# Minibinder design against an Acetobacteraceae LprI-like protein

An arginine stands out at this helical site, where it hydrogen-bonds to the starting binder's backbone. It belongs to the target, a lysozyme inhibitor LprI-like N-terminal domain-containing protein from Acetobacteraceae. Every structure and every effect on binding described here comes from computation, not experiment.

Target sequence: MTRAALVALALLLPGPVLAQQRAQSAPRPDPLAQQVEQNIRTCIGSSQDMSLVARCMDSQRAVVAPRLDNAVERMLATQADPARRAGLAGVQAAWAQYRDARCDFAGTNPERGADAAADRAACLLQFDLGRTLEIEQLLAPPPPPPAQAPQRQQQRR

Starting binder, 88 residues: MTEEEILEKARERGGFPEQSEEEVEKFQRNIRKIDFDDPEKAVEVLLKNGQEHFLYSLFILIRDHLKRKGNKEQLEKVKKIFFEILEK

This is the structural model for those sequences.
């Protein structure tokens, strides 16, 4: 039996075993968020024109939009019962109404002047990006146990 | 014709393929030229630049813009424009 081997392994790696169990729930790097941030930085360049900043953010929101729509469609498809599916669609609609109201509030602050357009665009992008990632994480398979060989998730079809 | 029908046709035509960094940068340059109050010209900009795979995204942005302004007549016109383009 391996109990003596487990004691020897614990002596070699006592902290990592416990840290591995807690790290199972740690967030992974988010490639979509990194891509969005880089694309916005590239689009803005060194400009201080807040209208251009807003347009750059709008363009990334447009890139995210089909991914958000696909994530929502997949989320709804998890509910075989039509009443449950309709209820979940209502939750998504309420989220969208909240986003719109919250971002319109951010975009209509008269003390912000020219910055308000960028404030609205940033707000909308963050909501759509955050919701996309939240739904995709809910749809992801459970992570593998820490002792299993990792799979390369980046080379999917 | 409904918004859902238009979005379904756009999904069928292009799907959601992985978009290259170069295609996204090109879309960003094109969308900076777009007047969301002139949807016919907006569509022309994407088509002239070979970016019809972004028509789904463009529809979403123009639709939301027009709904916010309460411009129902222009919204119906945009739906017709997109539906006709996606029928090809």

Each design makes one or more changes to the incumbent, the best binder so far, and is compared with it.

## The central helical face and nearby loops

The first design combines F16K, F36Q and S57Y. The binder's Phe16 lies against target Pro66 and Asn70, its Phe36 grazes target Arg55, and its Ser57 hydrogen-bonds to the backbone of target Ala62. The predicted verdict is strongly detrimental, and the starting binder stays. No reliable binding pose emerges. Tyrosine may be too large so close to the target's backbone, but the changes cannot be judged separately.

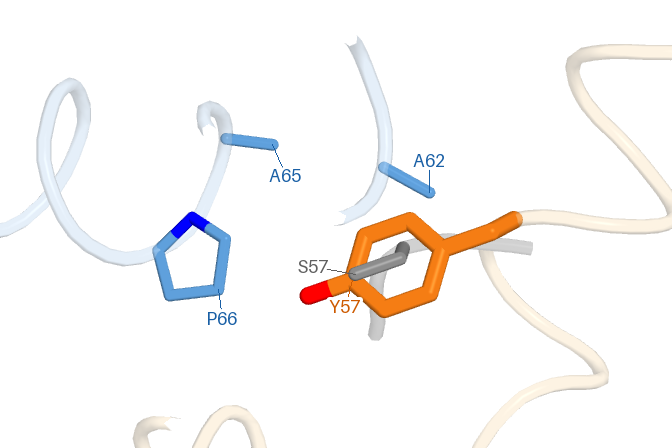
S57Y near target Ala62, Ala65 and Pro66, with the old side chain in gray, the new one in orange and target residues in blue, as in all close-ups. These views use one predicted model apiece and draw its polar contacts as dashes; the description keeps to bonds found in a majority of the models.

E18D shortens a loop glutamate that has no lasting contact with the target. With it, the binder is predicted to grip better and becomes the incumbent. Asp18 only brushes target Arg157. Elsewhere, binder Arg68 gains a salt bridge to target Asp58, while binder Arg11 loses its bridge to target Asp69 and binder Phe16 leaves target Pro66. These mixed shifts do not explain the gain.

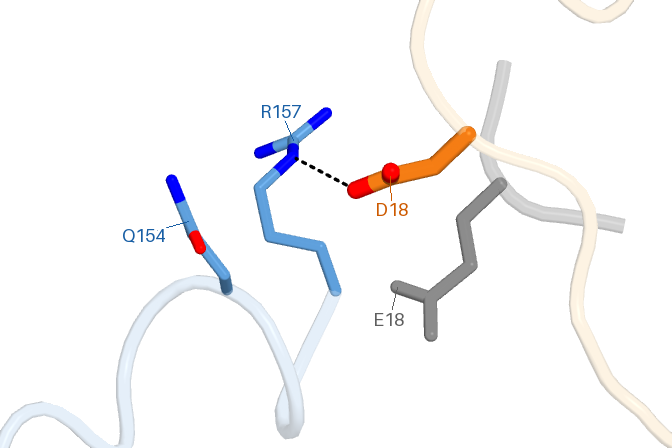
E18D with target Gln154 and Arg157.

E21W, V24I and I31Y enlarge residues along helix 2. Glu21 skims target Gln35, Val24 rests on target Val63, and Ile31 lies against target Arg55 and Ser59, its backbone hydrogen-bonded to the arginine. Relative to the incumbent, the modelled association is much weaker, and the changes are dropped. The binder finds no dependable pose. Added bulk may keep the helix from seating, though no single change can be blamed.

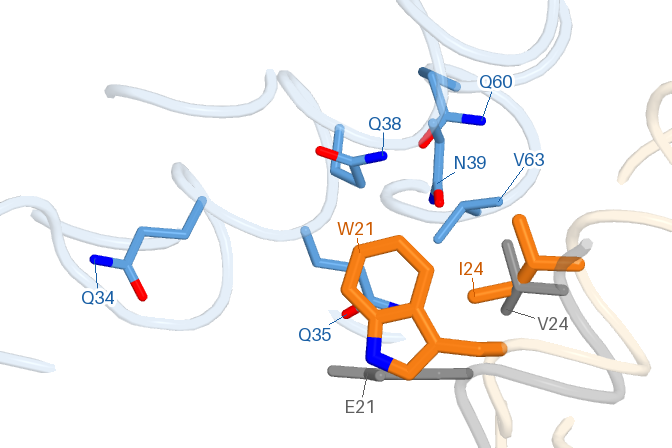
V24I and E21W with target Gln34, Gln35, Gln38, Asn39, Gln60 and Val63.

L61N replaces a helix 4 leucine that touches target Asp58, Ser59 and Ala62. The computed verdict is heavily unfavorable, so leucine stays. Asn61 keeps the first two partners but loses Ala62, and binder Val24 and Phe27 both leave target Val63. Like charges also approach: binder Arg63 nears target Arg61, and binder Asp64 nears target Asp58. A polar amide probably supports this close packing less well than leucine does.

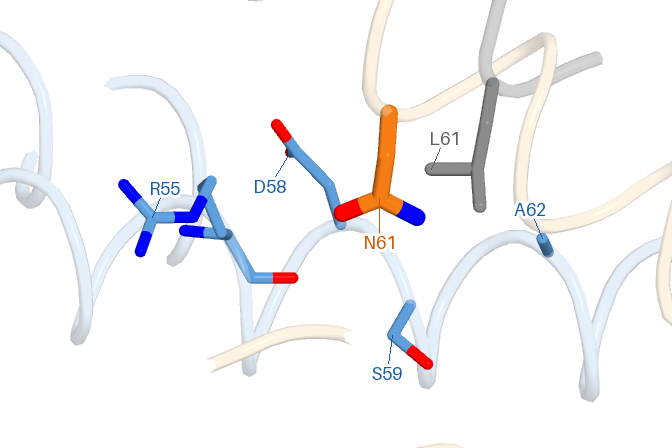
L61N with target Arg55, Asp58, Ser59 and Ala62.

## The end of helix 2

R32L removes an arginine that lies against target Cys43 and Leu52 and hydrogen-bonds to the Cys43 backbone. With leucine here, the binder is expected to hold the target more firmly, and the change is kept. Leu32 gives up the hydrogen bond but touches both residues, plus target Arg55. Binder Arg11 regains its bridge to target Asp69, while binder Arg68 loses its bridge to target Asp58. A nonpolar side chain likely suits this greasy patch, and it avoids a positive charge near Arg55.

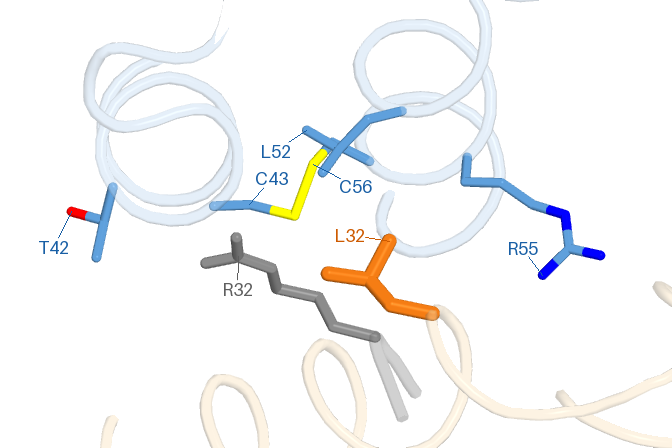
R32L with target Thr42, Cys43, Leu52, Arg55 and Cys56.

## Helix 4 and the flanking charges

The next design carries R11Q, F54I and S57H. Binder Arg11 forms salt bridges with target Asp69 and Glu73, binder Phe54 just reaches target Val63, and binder Ser57 bonds to the target's Ala62 backbone. Relative to the incumbent, the predicted association weakens sharply, and the set is discarded. There is no trustworthy pose to inspect. Losing the arginine's charge could matter, as could placing a ring at position 57 again.

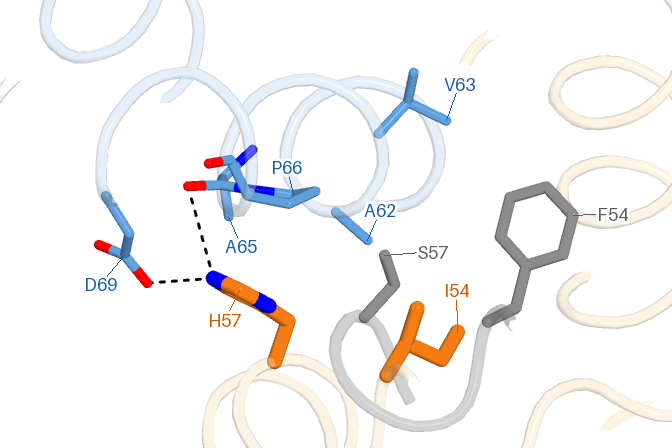
S57H and F54I with target Ala62, Val63, Ala65, Pro66 and Asp69.

R68H changes a helix 4 arginine that presses against target Arg120, one positive charge beside another. The variant is computed to be beneficial and takes over as incumbent. His68 hydrogen-bonds to target Asp104 and Arg120, and lies against both of them and Gly107. A mostly neutral ring that can donate and accept hydrogen bonds plausibly relieves the repulsion while suiting neighbors of either charge.

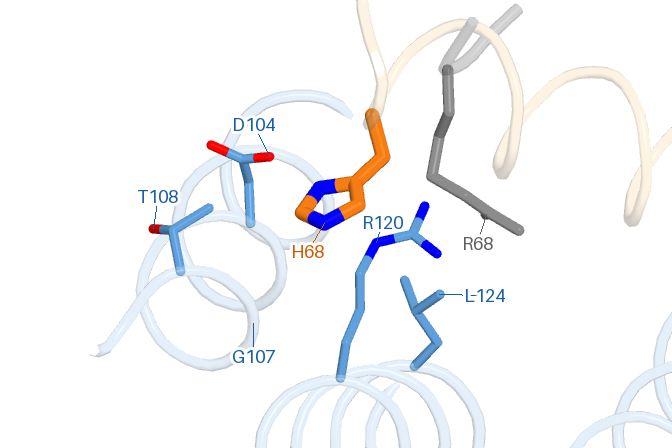
R68H with target Asp104, Gly107, Thr108, Arg120 and Leu124.

## The aromatic side chains around the center

F27Y adds a hydroxyl to the helix 2 ring that sits on target Ser59 and Ala62. With it, the binder's predicted grip is worse, so phenylalanine remains. Tyr27 keeps the same partners, but binder Ile31 loses target Asp58 and binder Leu61 trades target Arg61 for Ala62. The hydroxyl may be awkward to bury here, although the contacts give no clear cause.

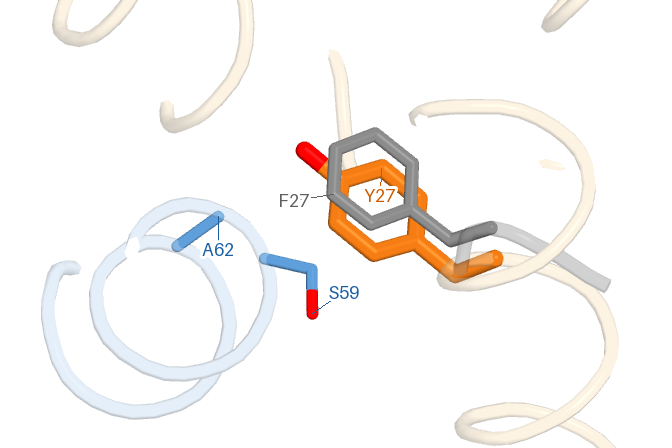
F27Y with target Ser59 and Ala62.

Q19F, F36Y and H53R come together. In the binder's loops, Gln19 touches target Val63 and Phe36 leans on target Arg55; His53, in helix 4, has no persistent partner. Relative to the incumbent, the modelled association strengthens, and all three changes are carried forward. Phe19 covers target Val63 and Pro66, while Tyr36 stays on Arg55 and adds a hydrogen bond to target Asp58. Arg53 makes no regular contact. Both the wider nonpolar coverage and the new bond could help, but neither is tested alone.

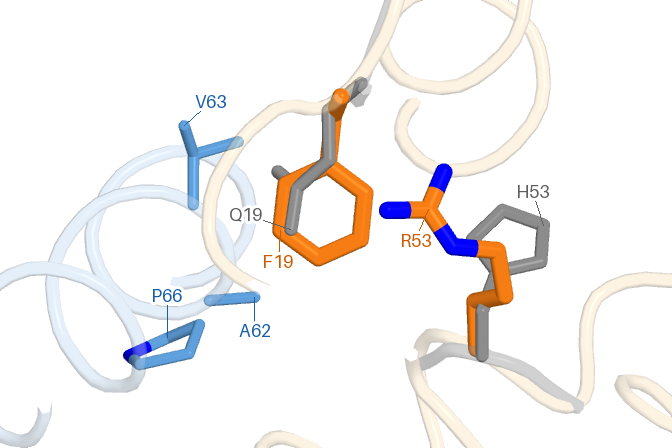
Q19F and H53R with target Ala62, Val63 and Pro66.

Another design joins R11F, P17G and F27Y. Binder Arg11 pairs with target Asp69 and Glu73, binder Pro17 touches target Asn70, and binder Phe27 covers target Ser59 and Ala62. The predicted verdict is detrimental, and the incumbent stands. The pose shifts: Phe11 moves onto target Pro66 and Asn70, Gly17 hardly reaches Pro66, and Tyr27 slides to target Val63. Lost salt bridges and a looser loop may contribute, but F27Y is already unfavorable by itself.

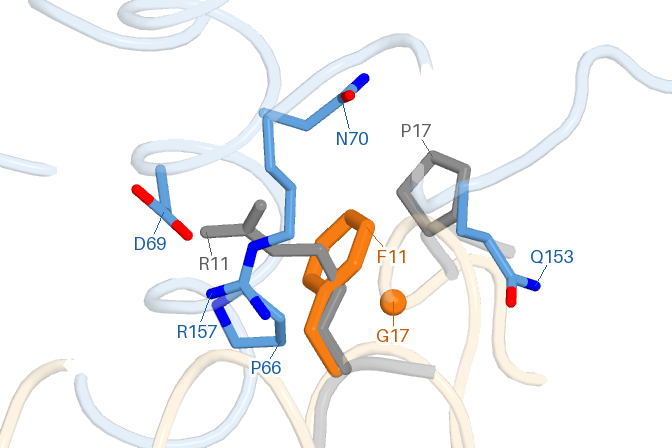
R11F and P17G, with the old binder laid onto the new pose, near target Pro66, Asp69, Asn70, Gln153 and Arg157.

## The patch around target Ala62 and Pro66

S57T adds a methyl group to the serine that touches target Ala62 and bonds to its backbone. With threonine, the binder is predicted to grip far worse, and the change is rejected. Thr57 still touches Ala62 but loses the hydrogen bond, and binder Phe19 comes off target Val63 and Pro66. The branch probably prevents the hydroxyl from lining up. Limited room here would also fit the results of the designs containing tyrosine or histidine.

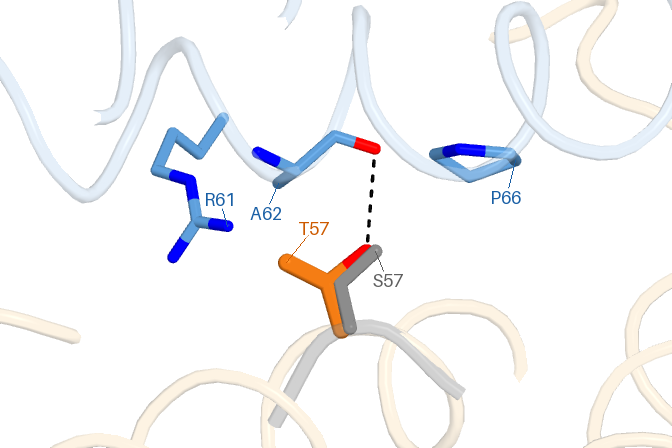
S57T with target Arg61, Ala62 and Pro66.

F16M swaps the loop ring resting on target Pro66 for a flexible chain. Relative to the incumbent, the computed association is essentially unaltered, and Phe16 is retained. Met16 finds no stable partner, while binder Arg11 settles against target Asp69. The ring's contact appears dispensable, perhaps because binder Phe19 and Tyr56 also cover Pro66.

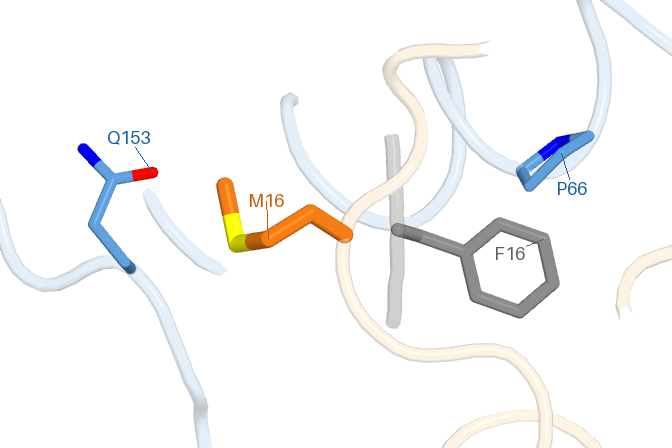
F16M with target Pro66 and Gln153.

F19W enlarges the loop ring that spans target Val63 and Pro66. The modelled verdict is unfavorable, so Phe19 stays. Trp19 keeps those contacts and reaches target Ala62, but binder Phe54 loses Ala62 and binder Tyr56 loses target Ala65. The larger ring seems to gain its extra contact by displacing helix 4.

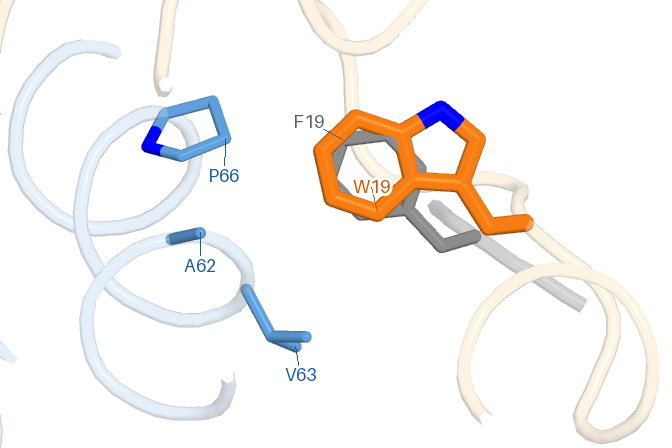
F19W with target Ala62, Val63 and Pro66.

## Target Arg55 and the neighboring surface

Y36E replaces the loop tyrosine that lies on target Arg55 and hydrogen-bonds to target Asp58. With glutamate, the binder's expected grip is much poorer, and tyrosine is kept. Glu36 scarcely meets Arg55, the Asp58 bond disappears, and binder Phe27 moves from target Ser59 and Ala62 to Val63. An acid might seem a natural partner for arginine, but no salt bridge forms. It gives up the ring's flat surface and may be repelled by Asp58.

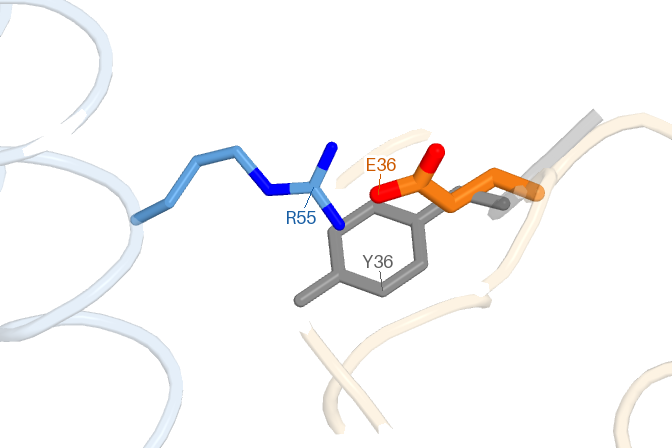
Y36E beside target Arg55, with the old binder laid onto the new pose.

F27D, F54M and H65R are made together. Binder Phe27 covers target Ser59 and Ala62, binder Phe54 also meets Ala62, and binder His65 lightly touches target Arg120. Relative to the incumbent, the predicted association falls steeply, and none is adopted. Met54 holds on to Ala62, but Asp27 has no consistent contact, and Arg65 brings positive charge close to target Arg55. Lost packing and repulsion are both plausible causes.

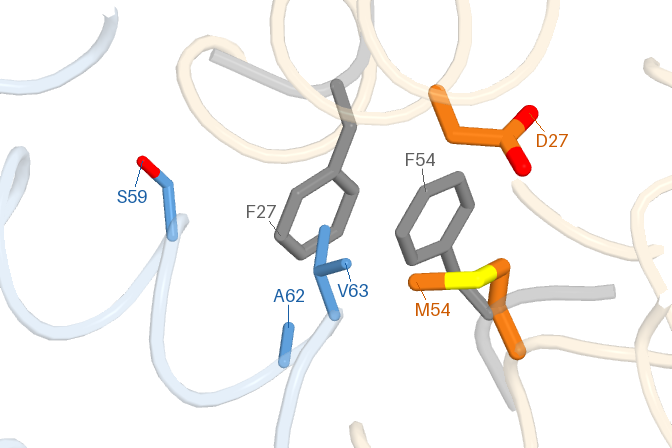
F54M and F27D with target Ser59, Ala62 and Val63.

## The loop beside target Pro66

F16E puts an acid in place of the ring touching target Pro66. The computed effect is inconsequential, and the incumbent keeps Phe16. Glu16 makes no sustained contact, and binder Tyr56 loses a hydrogen bond to target Asp69. As with methionine, the result suggests that position 16 contributes little in this binder.

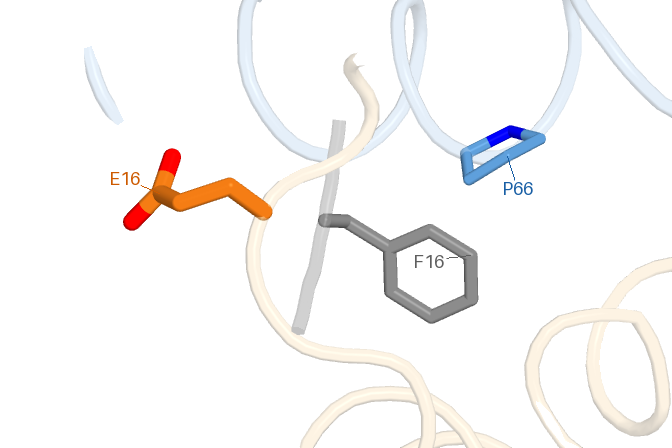
F16E with target Pro66.

## The interface as a whole

The best design carries E18D, Q19F, R32L, F36Y, H53R and R68H. It is predicted to bind far better than the starting binder, with a confidently modelled interface.

Final sequence: MTEEEILEKARERGGFPDFSEEEVEKFQRNILKIDYDDPEKAVEVLLKNGQERFLYSLFILIRDHLKHKGNKEQLEKVKKIFFEILEK

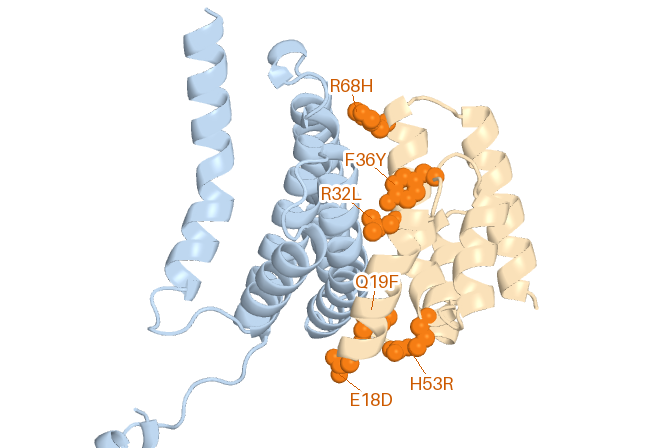
The whole final complex, with the target in pale blue, the binder in pale orange and side chains that differ from the start as orange spheres.

The predictions favor close, largely nonpolar packing over the target's stretch from Asp58 to Pro66. On the binder, that means leucine at 61, phenylalanine over tyrosine at 27 and over tryptophan at 19, and a small serine at 57 to bond with the target's Ala62 backbone.

Around target Arg55, the favored design keeps backbone hydrogen bonds from binder Ile31 and Ile34, with Tyr36 lying against the arginine and bonding to target Asp58. Leucine is preferred to arginine at binder position 32, facing target Leu52, and histidine to arginine at 68, facing target Asp104 and Arg120. Binder Arg11 and Asp64 supply salt bridges, though neither is changed in isolation, and position 16 appears tolerant.

The predictions argue against extra bulk at binder positions 19 and 57, a polar replacement for Leu61, an acid at 36, and a positive charge facing target Arg120.